# Nanobody variants against a helical surface of CheX

The nanobody covers a largely helical surface of the chemotaxis protein CheX from Paenibacillaceae. Methionines, leucines, an isoleucine and a phenylalanine make much of this surface hydrophobic, with acidic residues and loop backbone offering polar partners. All structures and binding effects described here are computed rather than measured.

Target sequence: MTDLVHPFFKATQEVFRLMLDLDIQKAAPEQVAELQNKALYVSIGIIGDLEGKIDYCFPESMTLEIVRILSGMEMSELDDFVTSAISEVVNIISGNAMTGLFENQVQCDIQTPHIQIAEANAEWGQSGNFLSLETSIGPLLVDIQLTNKAA

Starting nanobody: QVQLVETGGGLVQPGGSLRLSCTASGYTFGYTVSNWVRQAPGKGLEWLSGIIHGIPVPYYVDSVKGRFTISRDNAKNTLYLQMNSLQPDDTAVYFCARKIFNLPEGTKYEYWGQGTQVTVSS

The two are predicted to dock like this:
């Protein structure tokens, strides 16, 4: 299952570089265990050759900064505009990751994202394949919870 | 190439209304972010409102929320800003801006109009 991580890393890196002018790097898991008190959680279902979900965790400050970069406007709250913008970023990342899987003959589609604002939890991100990312505006955590379609 | 042209500025009394238009020429493909931005005399740029492709909820800075409405007409390739209850501190040059991201090609573009003057004065 190591190959599942690379398409999501590459998709995230491309979106961050193009849309945000930000570089991302993989980080050690212990470095990303320190989450902010509040974060935006985006969960997106996957169907097809693989089934399950992808969970993205964006710290509050990172979320607001991403939207400031995209919109040019300073944000102070996780309102409907901010959450919708991050949901679209997740759609773009996940869609590009599905293209990466298709290049390896794994065909999957994404479902509509679900969004939750919650307190950060140290236990989050310890299931499935876990991708810890470091950026100049904060950490991004991606929990890839995919399995083969039942055999 | 895309060219943005703002129209609809002018002189209006306090409490009045104006509708700004920003018409784009040329064809664009990709994800877009469209904004209205203003620059008051002697001040920096202030982003007022925006629309991101695929998102039904536009954004407004607090100082214009409830008074200004952003909208677009895709058939005319035109972005609008309806400005109501105008005050003297709304006096500025108003610009439209558009960022376009083409992820398959890995390219991005940023376009600005030349601006339209809005003056709110008795």

Residues are numbered sequentially along each chain, not by an antibody scheme. Each mutant is built on and compared with the reference, the best design up to that point.

## K99Y

Predicted affinity decreases sharply with K99Y. Lys99 in the binder's CDR3 only grazes target Ile69 and Leu70, yet the mutant cannot be placed reliably on CheX. Such light contacts explain little, although a rigid ring may not fit where a flexible chain does.

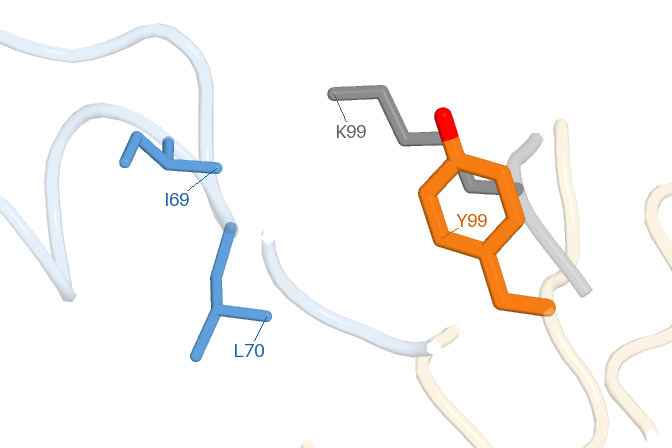
K99Y beside target Ile69 and Leu70, with the old side chain gray, the new one orange and target residues blue. In every panel, a dashed line is a polar contact in that particular model; some don't hold up in repeat predictions, and the text doesn't count them.

## P58L/K108W

This double mutant underperforms badly in silico. In the reference, binder Pro58 brushes target Phe81, while binder Lys108 rests on target Leu18 and forms a salt bridge with Asp21. The mutant has no dependable pose, which could reflect the lost charge, a change in CDR2 shape, or both.

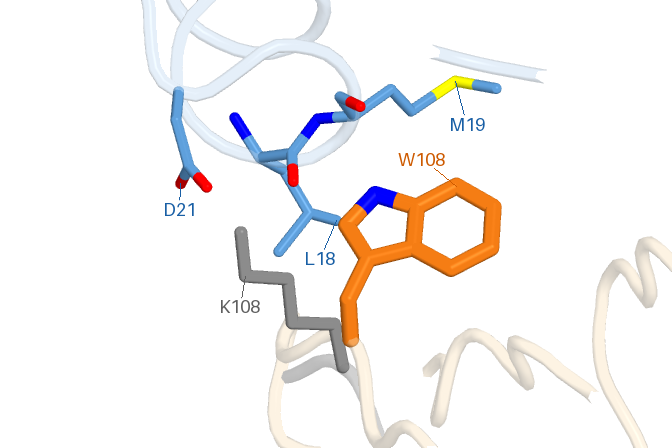
K108W overlaid on the earlier design's pose, near target Leu18, Met19 and Asp21.

## F101H

F101H brings a large decrease in predicted affinity. Phe101 of CDR3 lies against target Leu18 and Met19, and with histidine no convincing complex emerges. A smaller, polar ring is probably a poor partner for these hydrophobic side chains.

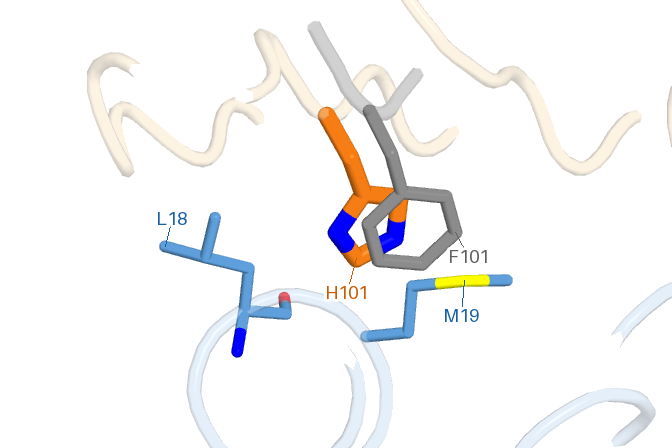
F101H next to target Leu18 and Met19.

## I55V

Predicted affinity increases greatly with I55V, and this mutant becomes the reference. Ile55 in CDR2 contacts target Ser84, Ala85 and Glu88; valine keeps all three and adds Phe81. Being one carbon smaller but still branched, it may let the loop settle closer to the helix.

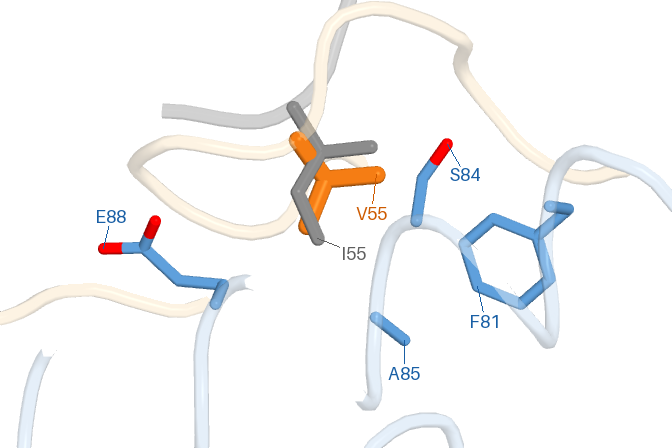
I55V with target Phe81, Ser84, Ala85 and Glu88.

## K108E

The K108E mutant falls far below the reference in silico. Binder Lys108 touches target Leu18, hydrogen-bonds to its backbone and pairs with Asp21, whereas the glutamate variant lacks a reliable binding mode. Repulsion from Asp21 is a plausible cause.

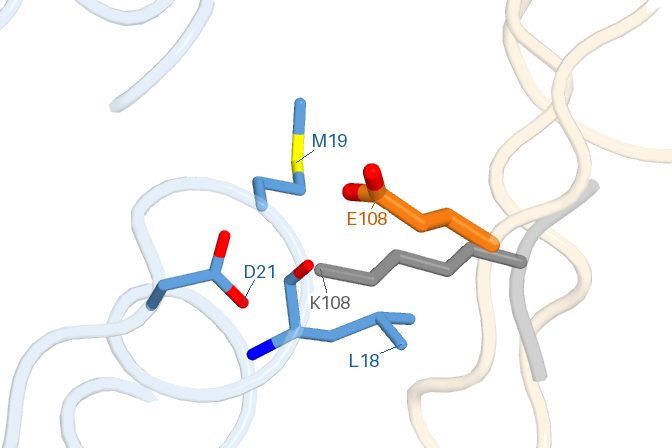
K108E overlaid on the earlier design's pose, near target Leu18, Met19 and Asp21.

## Y31W

Y31W outperforms the reference in silico and is carried forward. Tyr31 of CDR1 meets target Met19, Glu88 and Ile92. Tryptophan retains these, reaches Leu70 and hydrogen-bonds to Glu88, suggesting that the larger ring fills this site more fully. Binder Leu103 meanwhile trades target Val15 for Met19.

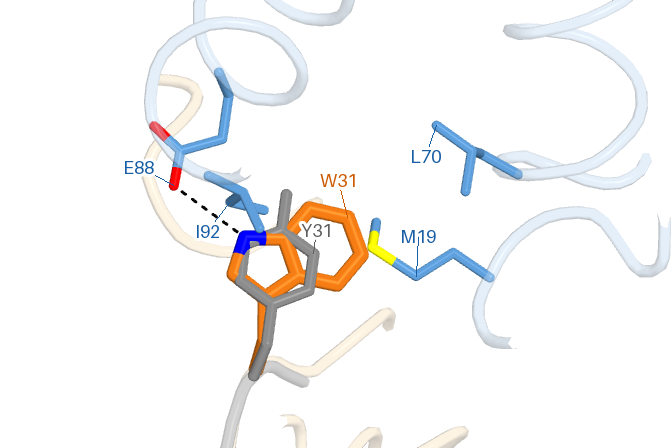
Y31W among target Met19, Leu70, Glu88 and Ile92.

## Y59H

With Y59H, predicted affinity increases, and the swap joins the reference. Histidine preserves this CDR2 position's contacts with target Met73, Met75 and Phe81, but gives up tyrosine's packing and backbone hydrogen bond at Ser71.

Elsewhere, binder Val57 gains target Asp80 and binder Lys99 bonds to the backbone of target Leu70, while binder Trp31 and Val55 lose target Glu88. The benefit may therefore come from a small reseating of the whole interface.

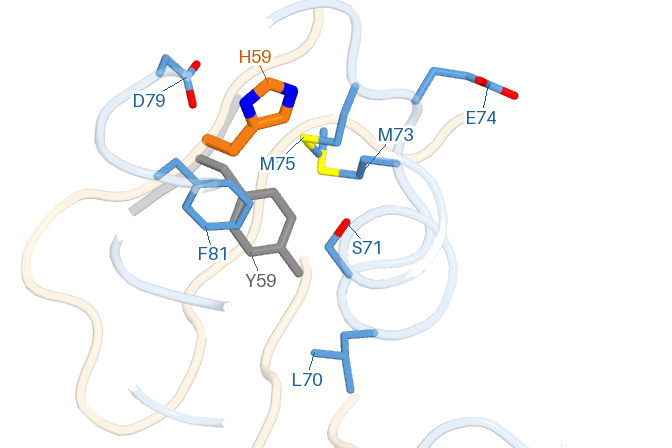
Y59H and its target neighbours, including Ser71, Met73, Met75 and Phe81.

## W31F

Predicted affinity is essentially unchanged by W31F, so the reference keeps tryptophan. Both rings contact target Met19 and Ile92, with phenylalanine touching Glu88 in place of Leu70. Binder Lys108 also loses its hydrogen bond to the backbone of target Leu18. These changes appear to balance.

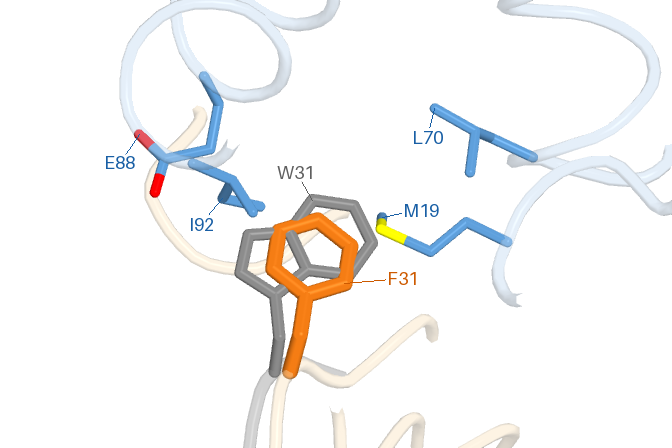
W31F with target Met19, Leu70, Glu88 and Ile92.

## G54K

The G54K mutant performs on a par with the reference in silico and is not retained. Gly54 in CDR2 scarcely reaches target Glu88. Lysine lies against it, and binder Trp31 regains its packing and hydrogen bond there. The cost of desolvating and ordering these polar groups may offset the added contacts.

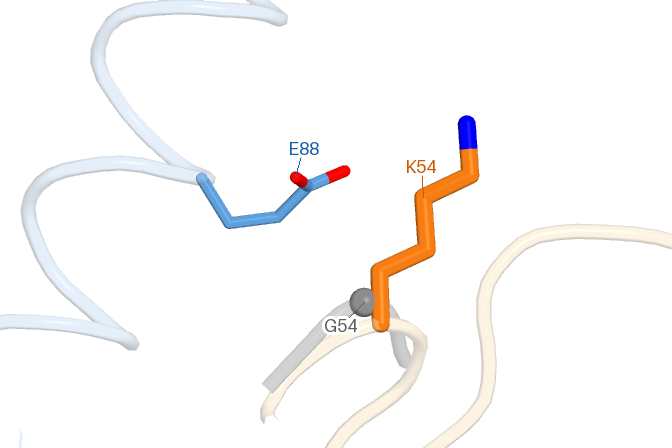
G54K beside target Glu88.

## G106Q

G106Q leaves predicted affinity about level, and the reference stands. Glutamine extends from CDR3 to target Glu14 and Leu18, where glycine only skims Leu18, and binder Trp31 again engages target Glu88. Additional contact at this position seems to be tolerated without adding much.

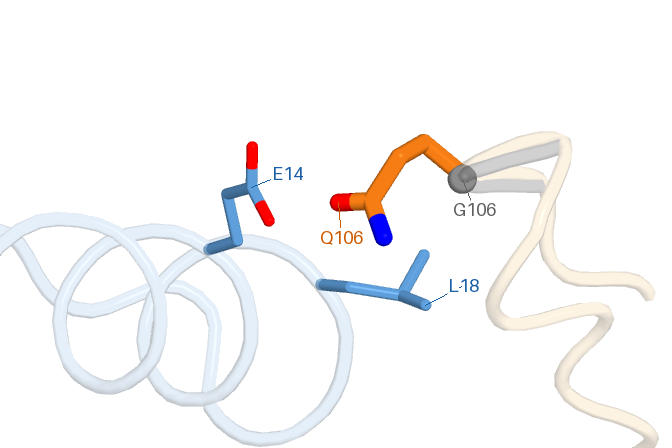
G106Q near target Glu14 and Leu18.

## W31F/H53E

Together, W31F/H53E increase predicted affinity, and both enter the reference. Binder Phe31 again exchanges target Leu70 for Glu88, while CDR2 position 53 makes only marginal contact with Glu88 before and after. Binder His59 gains a hydrogen bond to the backbone of target Glu74. Binder Leu103 leaves target Met19, and binder Lys108 loses its polar links to target Leu18 and Asp21.

Since W31F alone is neutral on the same reference, the gain points to H53E, by itself or in combination with Phe31. Its local contacts do not explain why.

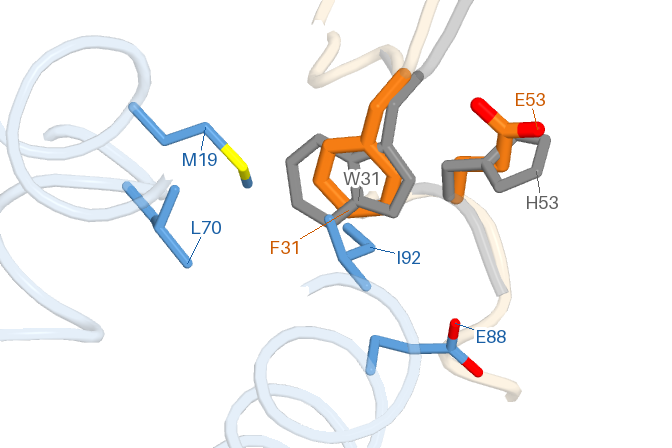
W31F/H53E with target Met19, Leu70, Glu88 and Ile92.

## V33N/K99W

Predicted affinity decreases steeply for V33N/K99W. In the reference, binder Val33 sits against target Leu70 and binder Lys99 hydrogen-bonds to that residue's backbone; the mutant yields no trustworthy pose. The result echoes K99Y and suggests that aromatic bulk is unwelcome at 99, but a polar asparagine beside the leucine could also contribute.

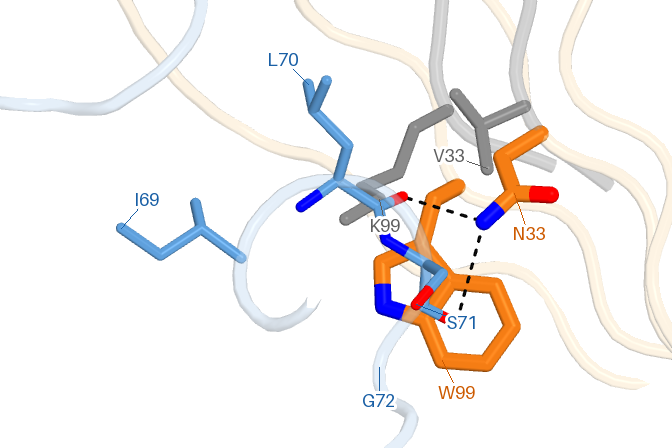
V33N/K99W near target Ile69, Leu70, Ser71 and Gly72.

## I52G

I52G underperforms by a wide margin in silico. Ile52 of CDR2 spans target Leu70 and Phe81, and without its side chain the binding geometry becomes uncertain. Glycine probably leaves a hydrophobic gap and may also loosen the loop.

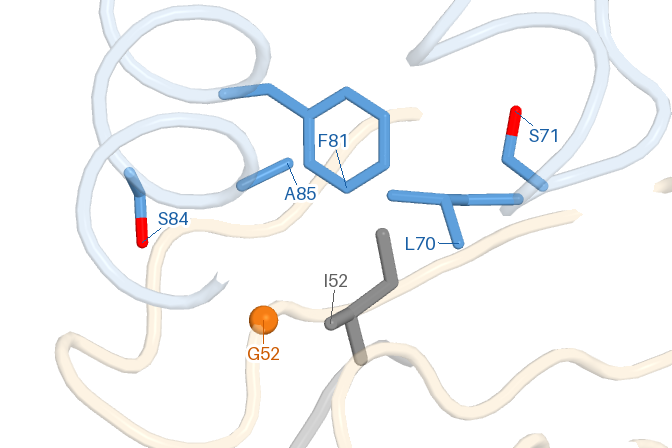
I52G with target Leu70, Ser71, Phe81, Ser84 and Ala85.

## N35I/I52F

A large decrease in predicted affinity follows N35I/I52F. Binder Asn35 hydrogen-bonds to the backbone of target Ser71, whereas isoleucine can only lean on that residue. Binder Phe52 keeps target Leu70 and Phe81 and adds Ala85, but binder Val55 shifts from Phe81 and Ala85 to Glu88, and His59 loses its backbone bond.

Restored contacts at binder Leu103 and Lys108 do not compensate. Crowding by the ring and loss of the asparagine's bond are both plausible causes, and this mutant cannot separate them.

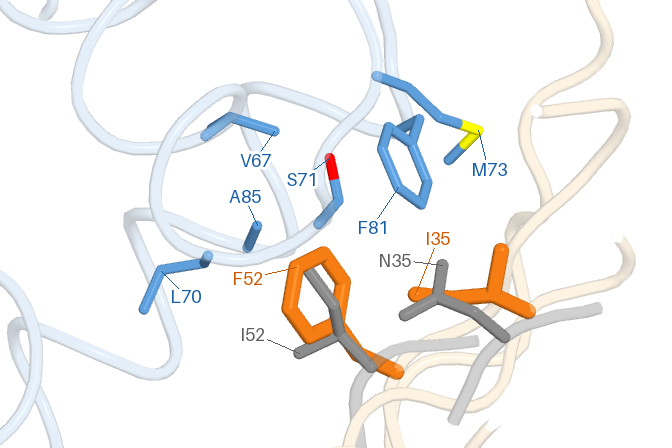
N35I/I52F amid target residues including Leu70, Ser71, Phe81 and Ala85.

## V55A

The V55A mutant underperforms in silico. Binder Val55 contacts target Phe81, Ser84 and Ala85, but alanine reaches only Ser84, and the bond from binder His59 to target Glu74 disappears. Taken with I55V, this suggests a size optimum at valine.

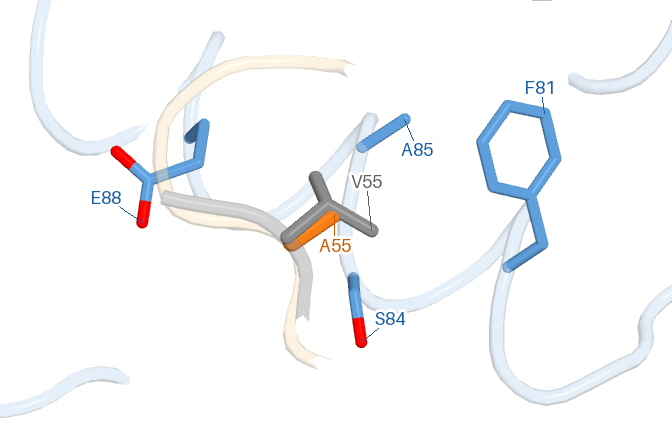
V55A facing target Phe81, Ser84, Ala85 and Glu88.

## F101L

Predicted affinity decreases with F101L. Leucine holds target Met19 but loses Leu18. Binder Phe31, His59 and Leu103 also lose links to target Glu88, Glu74 and Ile92, respectively, although the Lys108 salt bridge returns. The penalty is milder than with histidine on the starting design, so both hydrophobicity and ring size probably matter.

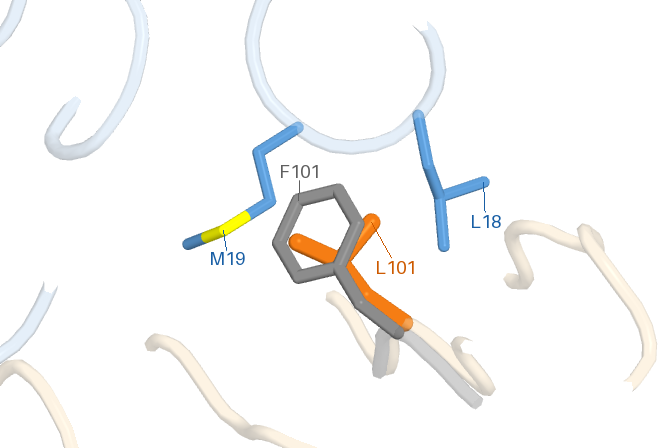
F101L beside target Leu18 and Met19.

## H59V

H59V roughly matches the reference in silico, and histidine stays. Valine contacts the same target Met73, Met75 and Phe81 without the bond to Glu74. Binder Lys99 loses its backbone bond, while Lys108 regains target Asp21. Compact packing at position 59 may count for more than a particular hydrogen bond.

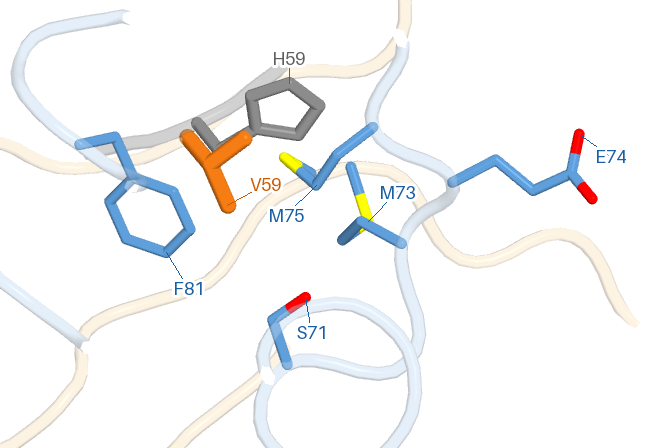
H59V with target Ser71, Met73, Glu74, Met75 and Phe81.

## Y31F/H53E/I55V/Y59H

The best design overall carries Y31F/H53E/I55V/Y59H. It far outperforms the starting nanobody in silico, and its interface is modelled with confidence.

Final sequence: QVQLVETGGGLVQPGGSLRLSCTASGYTFGFTVSNWVRQAPGKGLEWLSGIIEGVPVPHYVDSVKGRFTISRDNAKNTLYLQMNSLQPDDTAVYFCARKIFNLPEGTKYEYWGQGTQVTVSS

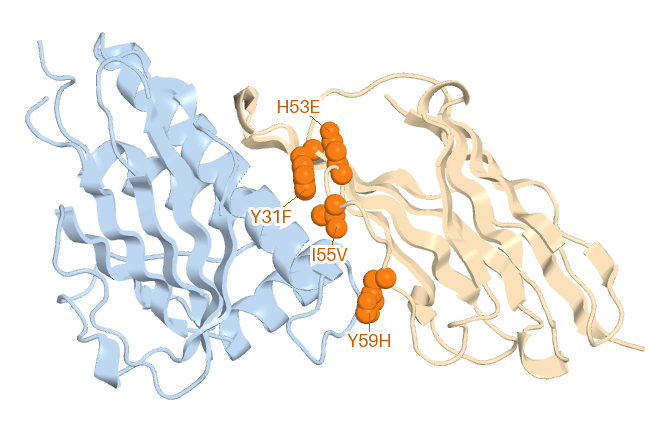
The final complex, with CheX pale blue, the nanobody pale orange and side chains that differ from the start as orange spheres.

## What CheX asks of a binder

The predictions favor closely sized hydrophobic side chains on two adjoining patches. Around target Leu70, Met73, Met75 and Phe81, the binder uses Val33, framework Trp47, Ile52, Val55, Val57 and a compact histidine or valine at 59. Around target Leu18, Met19 and Ile92, it uses Phe101, Leu103 and phenylalanine or tryptophan at 31. Binder Asn35 and Lys99 add hydrogen bonds to the target backbone, and Glu53 is favored alongside Phe31 for reasons that remain unclear.

The same predictions argue against trimming binder Ile52, Val55 or Phe101, and against a polar ring at 101, aromatic bulk at 99, or an acid at 108 opposite target Asp21. The longer polar side chains tried at binder positions 54 and 106 add contact without a predicted gain, so the fit of the hydrophobic core appears to matter more than extending the interface.